The starting design is a 122-residue nanobody set against the helices of an RNA polymerase sigma-70 region 2 domain-containing protein from Thermoanaerobacteraceae. All structures and binding effects here come from computation, not measurement.

Target: MDITDVIKKIQKGDFEAFEHLIKLQGPKALKTAYLITGEKRIAEECVQEAFLQCYQKIYQLKNPQVFESWFYRILTRICWGTIQKTKTMFHWKL

Starting binder: QVQLVESGGGLVQPGGSLRLSCAASGFTISDFSTTWVRQAPGKGPEWIADINPGGGPRRDDSTKGRFTISRDNAKNTLYLQMTSLKPEDTALYYCTAFRVSFDFVIIGLAYRGPGTQVTVSS

This is the structural model for those sequences.
């Protein structure tokens, strides 16, 4: 199924299309998040948050063809935000 | 068999309260990212509140604190406590659950219930 068609269905409220998106993008998203965060559990949390924000914000995406760059910008922002909070806490304890 | 079943909707007057339930079977709800979503006729889905396995509850600011999500792990059930209900809260309310993990055979699992109708009218 073409990613553009999947995104259009999600925008109409089709939850099965959202499930399909998770299966299409999940492996890449997990790998990307793991490379940034360095820990599997943190990576999973970041990815799950990214898909929550994706589901909430998908109607803001006017051009479904740019979904990948749009989604991974969300994911990387979440991952770096999570790392920032961890580094801040670590610095205060040192 | 995997299933999410919502209940607790109905007709309520403005200013009233309702508690929605989302009972999960066939999976452990606390392992999943879980959400309450509503959809009014002719509108797109609206995210209301969520709980992640590793995080605390979060809700959309548009409800201005009137709706609170919670989870009872022993009953495998997600809740939405709604107070100070307004006519604009009229919608089909449904729960979703999904999980993305390195540790599972299938990278992503996602489930949705059929929903429970909430109607706020005089």
């Amino acid at each position: 199924m073409d990613i553009t068609d999947v995104i259009k269905k999600i925008q109409k409220g089709d939850f099965e299309a959202f499930e399909h998106l998770i299966k299409l993008q999940g492996p890449k998203a997990l790998k990307t998040a793991y490379l940034i965060t360095g820990e599997k559990r943190i990576a999973e949390e970041c990815v799950q948050e990214a898909f929550l924000q994706c589901y909430q914000k998908i109607y803001q995406l006017k051009n479904p063809q740019v979904f990948e760059s749009w989604f991974y910008r969300i994911l990387t922002r979440i991952c770096w935000g999570t790392i920032q909070k961890t580094k801040t806490m670590f610095h205060w304890k040192l | 068999q995997v299933q999410l079943v919502e209940s607790g909707g109905g007709l309520v007057q403005p200013g009233g309260s309702l508690r929605l339930s989302c009972a999960a079977s066939g999976f452990t709800i606390s392992d999943f990212s879980t959400t309450w979503v509503r959809q009014a006729p002719g509108k797109g889905p609206e995210w209301i509140a969520d709980i992640n396995p590793g995080g605390g509850p979060r809700r959309d600011d548009s409800t201005k604190g009137r709706f609170t999500i919670s989870r009872d792990n022993a009953k495998n059930t997600l809740y939405l406590q709604m107070t100070s209900l307004k006519p604009e809260d009229t919608a089909l309310y449904y729960c979703t659950a999904f999980r993305v993990s390195f540790d599972f055979v299938i990278i992503g699992l996602a489930y949705r219930g059929p929903g429970t109708q909430v109607t706020v009218s005089s």

Numbering runs sequentially along each chain, not by an antibody scheme. The binder's CDR3 lays F98, V100 and F102 across a largely nonpolar surface that includes target I22, L30, V47 and F51, while its backbone hydrogen-bonds to target E44 and Q48. CDR2 meets target E49 and L52, and the framework rests on target F15, Y55, Q56 and Y59.

## Candidate 1: S33A/L109K

Binder S33 in CDR1 hydrogen-bonds to target Q48 and touches L52, while L109 in CDR3 has no steady contact. The pair of mutations is predicted to stabilize the complex and becomes the running best.

A33 gives up the hydrogen bond but stays against target L52, and K109 grazes target E19. Alanine may suit its leucine neighbor, or lysine may suit an exposed site near an acid.

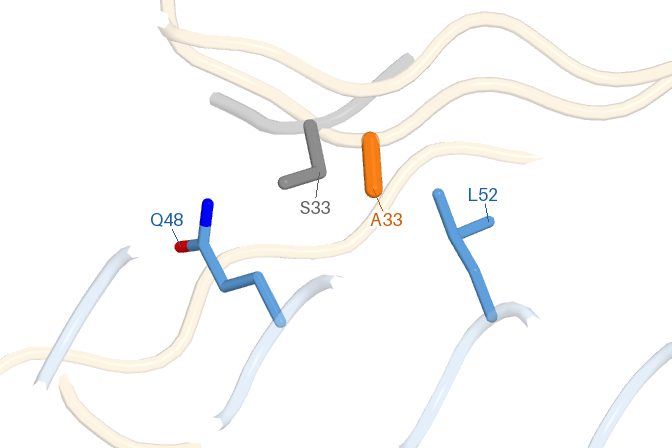
S33A beside target Q48 and L52, with the old side chain gray, the new one orange and target residues blue. Throughout, dashed lines are the polar contacts of just the one model drawn; a bond that most other predictions lack is treated as absent in the text.

## Candidate 2: D50F/Y111I

D50 in CDR2 lies against target L52, and Y111 in CDR3 only brushes target F15. These mutations are predicted to destabilize the complex relative to the running best.

F50 and I111 keep the same partners. The ring at 50 may add bulk without benefit, but the contacts give no clear explanation.

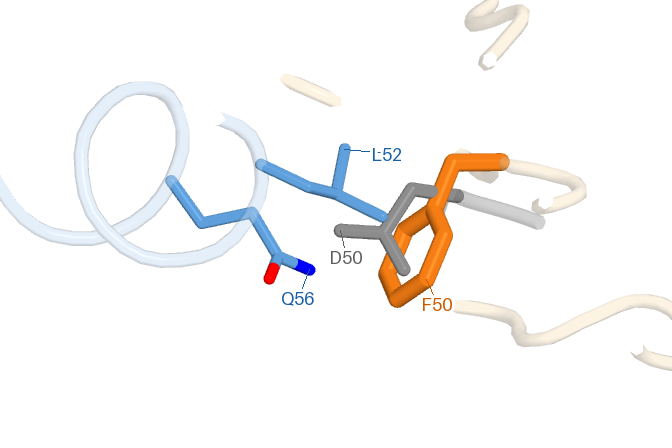
D50F with target L52 and Q56.

## Candidate 3: F102L/G108Y

In CDR3, F102 spans target L30, Y34, K40, A43 and E44, while G108 skims target E19, I22 and K23. Strong destabilization is predicted.

Y108 presses on the residues that glycine skimmed. L102 holds backbone hydrogen bonds, but its packing shrinks to target L30 and E44. Losing the broad ring at 102 is a plausible cost, though tyrosine may also crowd binder F98, which leaves target I22.

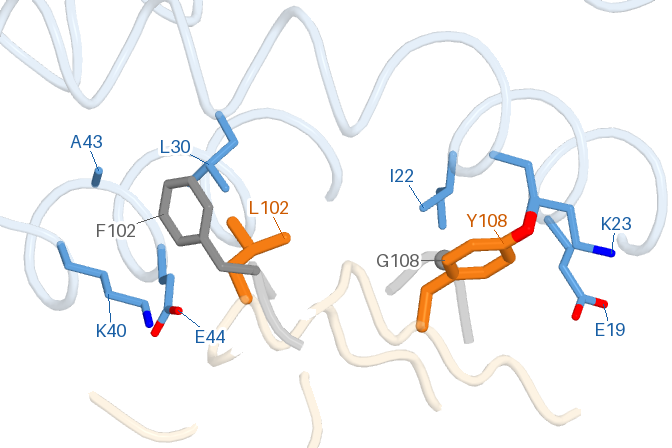
F102L/G108Y with target E19, I22, K23, L30, K40, A43 and E44.

## Candidate 4: R59Y/G108A

In the running best, R59 of CDR2 forms a salt bridge with target E49 and touches Q53; G108 sits lightly by target E19, I22 and K23. This candidate is predicted to destabilize the complex greatly.

A108 meets target I22, but the new tyrosine finds no steady partner. The pose shifts, taking binder T35 and V37 off target Y55, so the arginine may help set the binder's orientation.

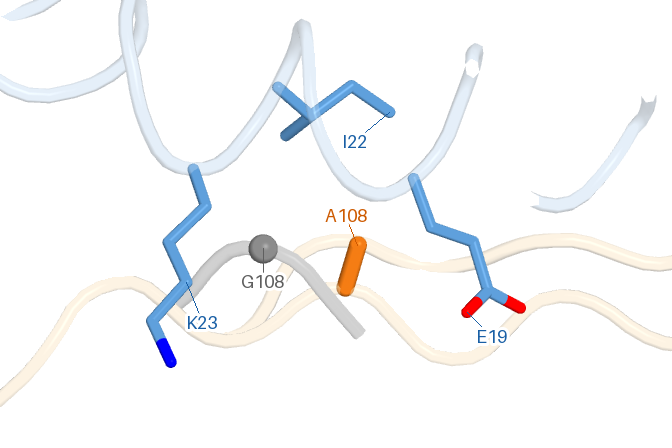
G108A with target E19, I22 and K23.

## Candidate 5: N52T/G54S/G108V

In CDR2, N52 hydrogen-bonds to target E49 and touches L52, and G54 grazes target E45. Binder G108 again skims target E19, I22 and K23. The modelled complex is destabilized.

V108 packs against those neighbors, but T52 loses the hydrogen bond, S54 has no steady contact, and binder V100 loses packing. The CDR2 changes may outweigh any gain at 108.

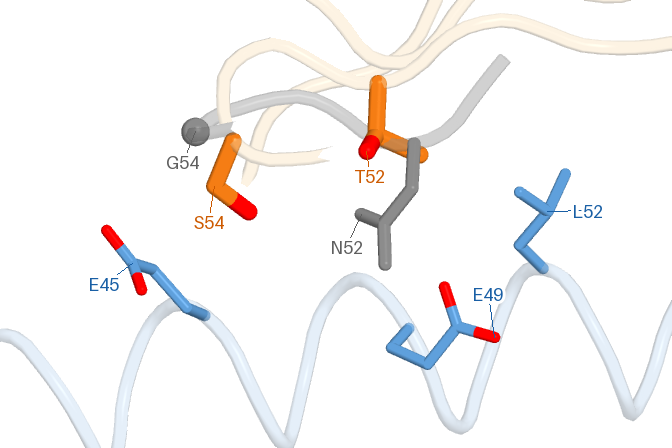
N52T/G54S with target E45, E49 and L52.

## Candidate 6: A33L/V100T

Binder A33 touches target L52, and V100 nestles among target L30, V47, Q48 and F51. Replacing both is predicted to destabilize the complex severely.

L33 gains no partner, while T100 keeps the backbone bond to target Q48 and meets I22, V47 and F51. A hydroxyl probably fits poorly among these nonpolar side chains, although the larger leucine could also contribute.

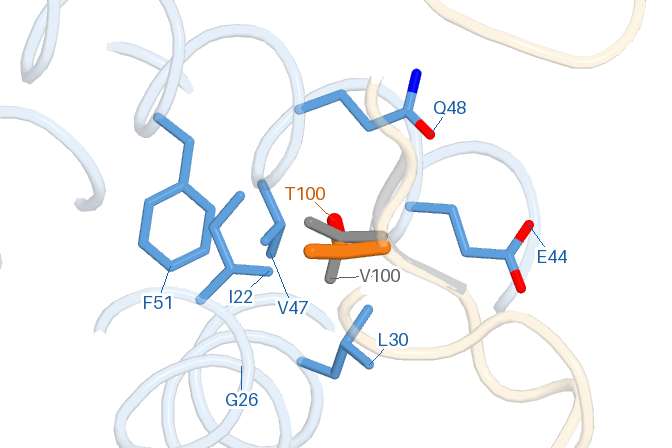
V100T with target I22, L30, V47, Q48 and F51.

## Candidate 7: I106F/G108V

I106 in CDR3 has no lasting target contact, and G108 only just reaches target E19, I22 and K23. Together the mutations are predicted to stabilize the complex, and both join the running best.

F106 lies over target I22, G26 and P27, with V108 against target I22 and K23. Better coverage of this helix is the likely gain, since a helical glycine such as G26 leaves room for a side chain to approach.

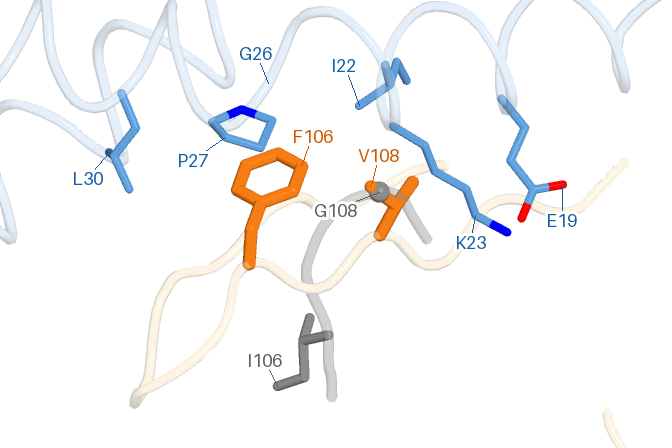
I106F/G108V with target E19, I22, K23, G26, P27 and L30.

## Candidate 8: R58K/V108S

R58 in CDR2 forms a salt bridge with target E49, and V108 covers target I22 and K23. The prediction is a less stable complex.

K58 and S108 preserve those contacts, but binder F106 slips off target I22. Serine probably covers nonpolar surface less well than valine, and lysine lacks arginine's range of hydrogen bonds.

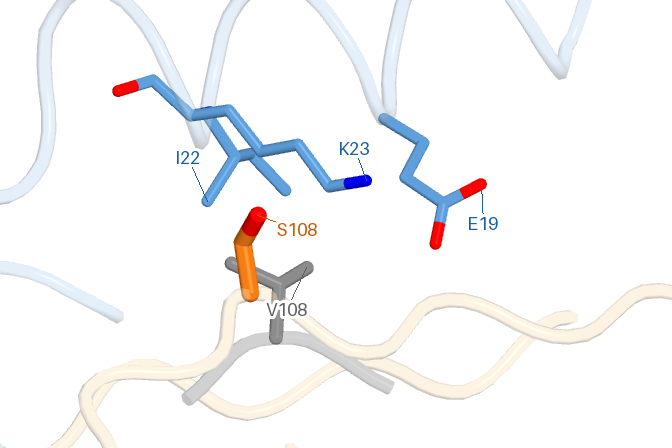
V108S with target E19, I22 and K23.

## Candidate 9: T35N/A110D

T35 in CDR1 rests on target Y55, and A110 in CDR3 on target F15 and E19. These mutations are predicted to destabilize the complex sharply.

The binder shifts: D110 hydrogen-bonds to target Y55, and N35 only grazes target Y55 and Q56. Aspartate is probably unwelcome in alanine's old place between an aromatic ring and another acid.

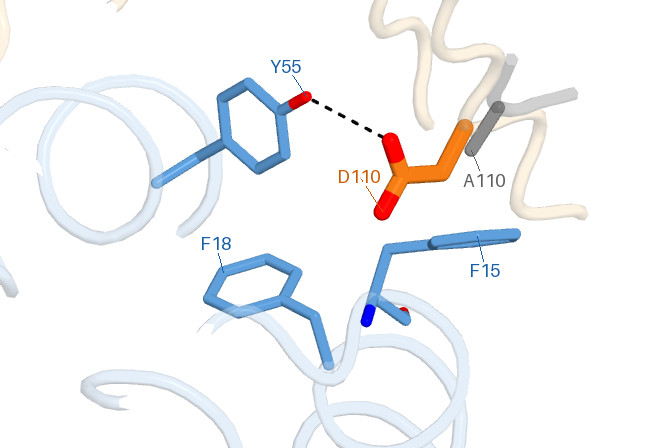
A110D with target F15, F18 and Y55, the old binder laid onto the new pose.

## Candidate 10: R58Y/F106V

Binder R58 pairs with target E49, while F106 covers target I22, G26 and P27. A destabilized complex is predicted.

Y58 makes no steady contact, and V106 touches target P27 and L30. Losing the arginine's polar contact with nothing in its place is a likely cost, though this pair alone cannot separate the two effects.

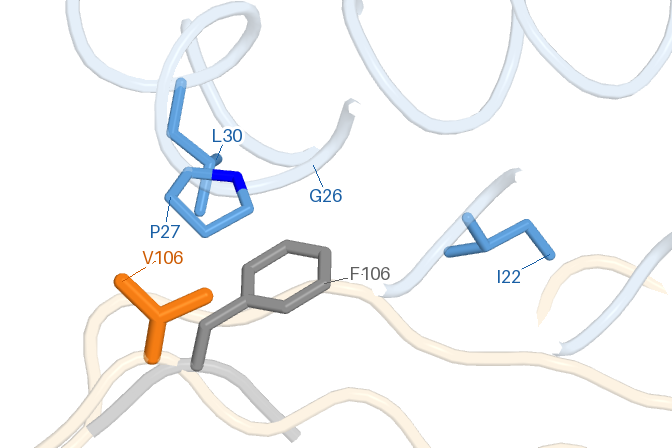
F106V with target I22, G26, P27 and L30.

## Candidate 11: D50Y/T96V/F102Y

Binder D50 touches target L52, T96 in CDR3 touches target F15 and Y55, and F102 lies on target L30, K40 and E44. The combination is predicted to destabilize the complex by a wide margin.

Y50 gains a hydrogen bond to target E49, but V96 loses target Y55, and Y102 retains only backbone bonds. The added hydroxyl may keep the ring at 102 from seating, though any of the mutations could contribute.

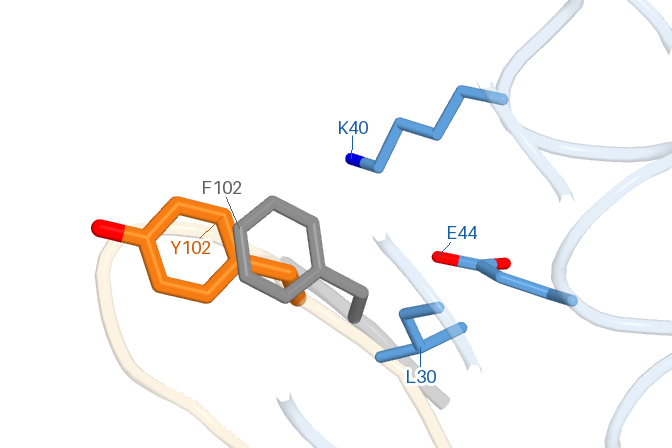
F102Y with target L30, K40 and E44.

## Candidate 12: F106V/Y111F

Binder F106 sits over target I22, G26 and P27, and Y111 brushes target F15. Predicted stability is essentially unchanged, so the running best stays.

V106 still covers target G26 and P27, and F111 remains marginal. A ring at 106 thus seems dispensable, which points to R58Y as the larger liability in candidate 10.

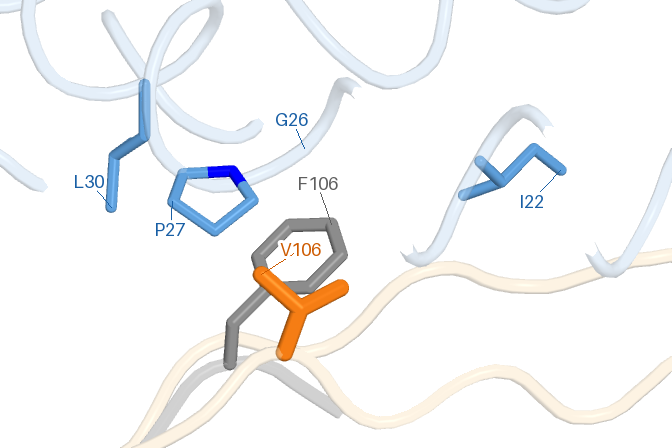
F106V beside target I22, G26, P27 and L30.

## Candidate 13: N52T/F106L

Binder N52 hydrogen-bonds to target E49 and touches L52; F106 contacts target I22, G26 and P27. This pair is predicted to destabilize the complex.

L106 covers target K23, G26 and P27, while T52 keeps only target L52. Since 106 appears to tolerate a smaller nonpolar residue, threonine at 52 is the likelier cause.

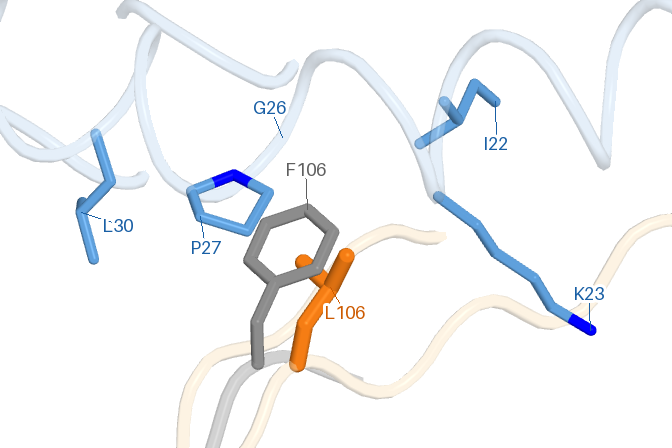
F106L with target I22, K23, G26, P27 and L30.

## Candidate 14: G56T/P57T/V100I

G56 and P57 in CDR2 have no steady target contact. Binder V100 now touches target V47 and Q48, with a backbone bond to the latter. The mutations are predicted to stabilize the complex, and all are carried forward.

I100 keeps that bond and reaches target I22 and F51. Neither threonine engages the target, but binder R58 trades its salt bridge for contact with target Q53 and a hydrogen bond to Q56. Fuller packing at 100, a reshaped CDR2, or both may explain the gain.

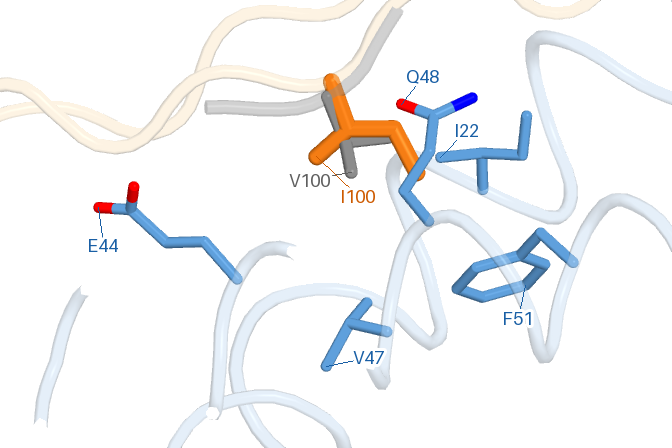
V100I with target I22, E44, V47, Q48 and F51.

## Candidate 15: F32Y/N52T/F104S

F32 in CDR1 and F104 in CDR3 lack steady contacts, and N52 now only grazes target E49 and L52. Changing them is predicted to destabilize the complex.

The new residues make no further contacts, while binder R58 swings from target Q53 and Q56 back to E49. Direct contacts at the mutated sites do not explain the result; loop shape might.

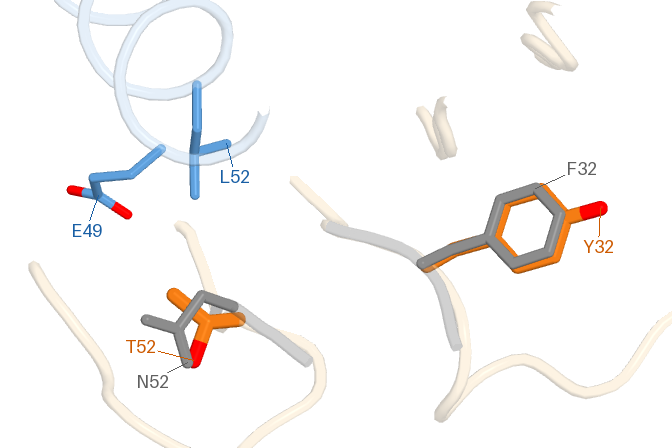
F32Y/N52T with target E49 and L52.

## Candidate 16: A33S/I100Q/V108A

Binder A33 touches target L52, I100 sits against target I22 and F51, and V108 covers target I22 and K23. Here the predicted destabilization is large.

No reliable pose emerges, so new contacts cannot be assigned. Every mutation reduces nonpolar character, and glutamine at 100 may share threonine's poor fit there.

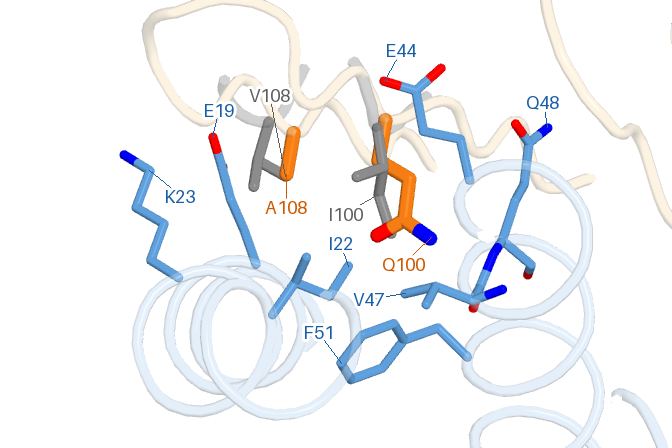
I100Q/V108A with target I22, K23, V47, Q48 and F51.

## The resulting design

The overall best is candidate 14, which carries S33A/G56T/P57T/V100I/I106F/G108V/L109K. Its complex is predicted to be far more stable than the starting one, and its interface is modelled with confidence.

Final binder: QVQLVESGGGLVQPGGSLRLSCAASGFTISDFATTWVRQAPGKGPEWIADINPGGTTRRDDSTKGRFTISRDNAKNTLYLQMTSLKPEDTALYYCTAFRISFDFVFIVKAYRGPGTQVTVSS

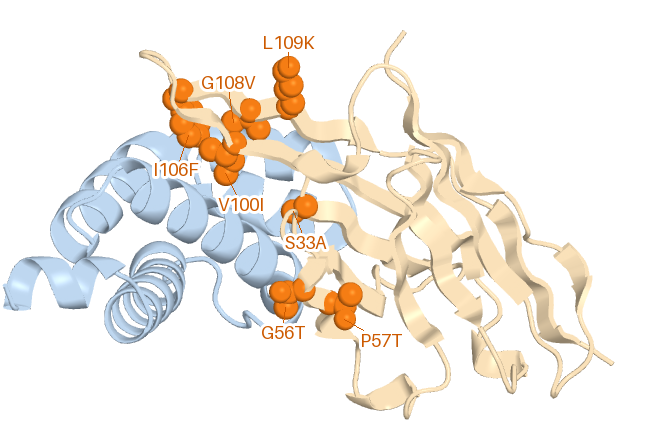
The final complex, with the target pale blue, the binder pale orange and side chains that differ from the start as orange spheres.

## What this target wants

The predictions favor a nonpolar CDR3 face with backbone hydrogen bonds to target Q48 and K40. Binder F98, never mutated, sits among target F18, I22, F51 and L52. Around it, the favored residues are isoleucine at 100, phenylalanine at 102, a nonpolar side chain such as phenylalanine or valine at 106, and valine at 108.

Elsewhere, they favor small binder residues: A33 against target L52, T35 and T96 against target Y55, and A110 against target F15. Framework V37, P45, W47 and R112 complete the interface. In CDR2, they favor keeping D50, N52, R58 and R59, although R58 need not pair with target E49.

Designs fare worse in prediction with polar residues at 100, leucine or tyrosine at 102, aromatics at 50, 58 or 59, threonine at 52, or aspartate at 110. Because every candidate combines mutations, each of these preferences remains an inference.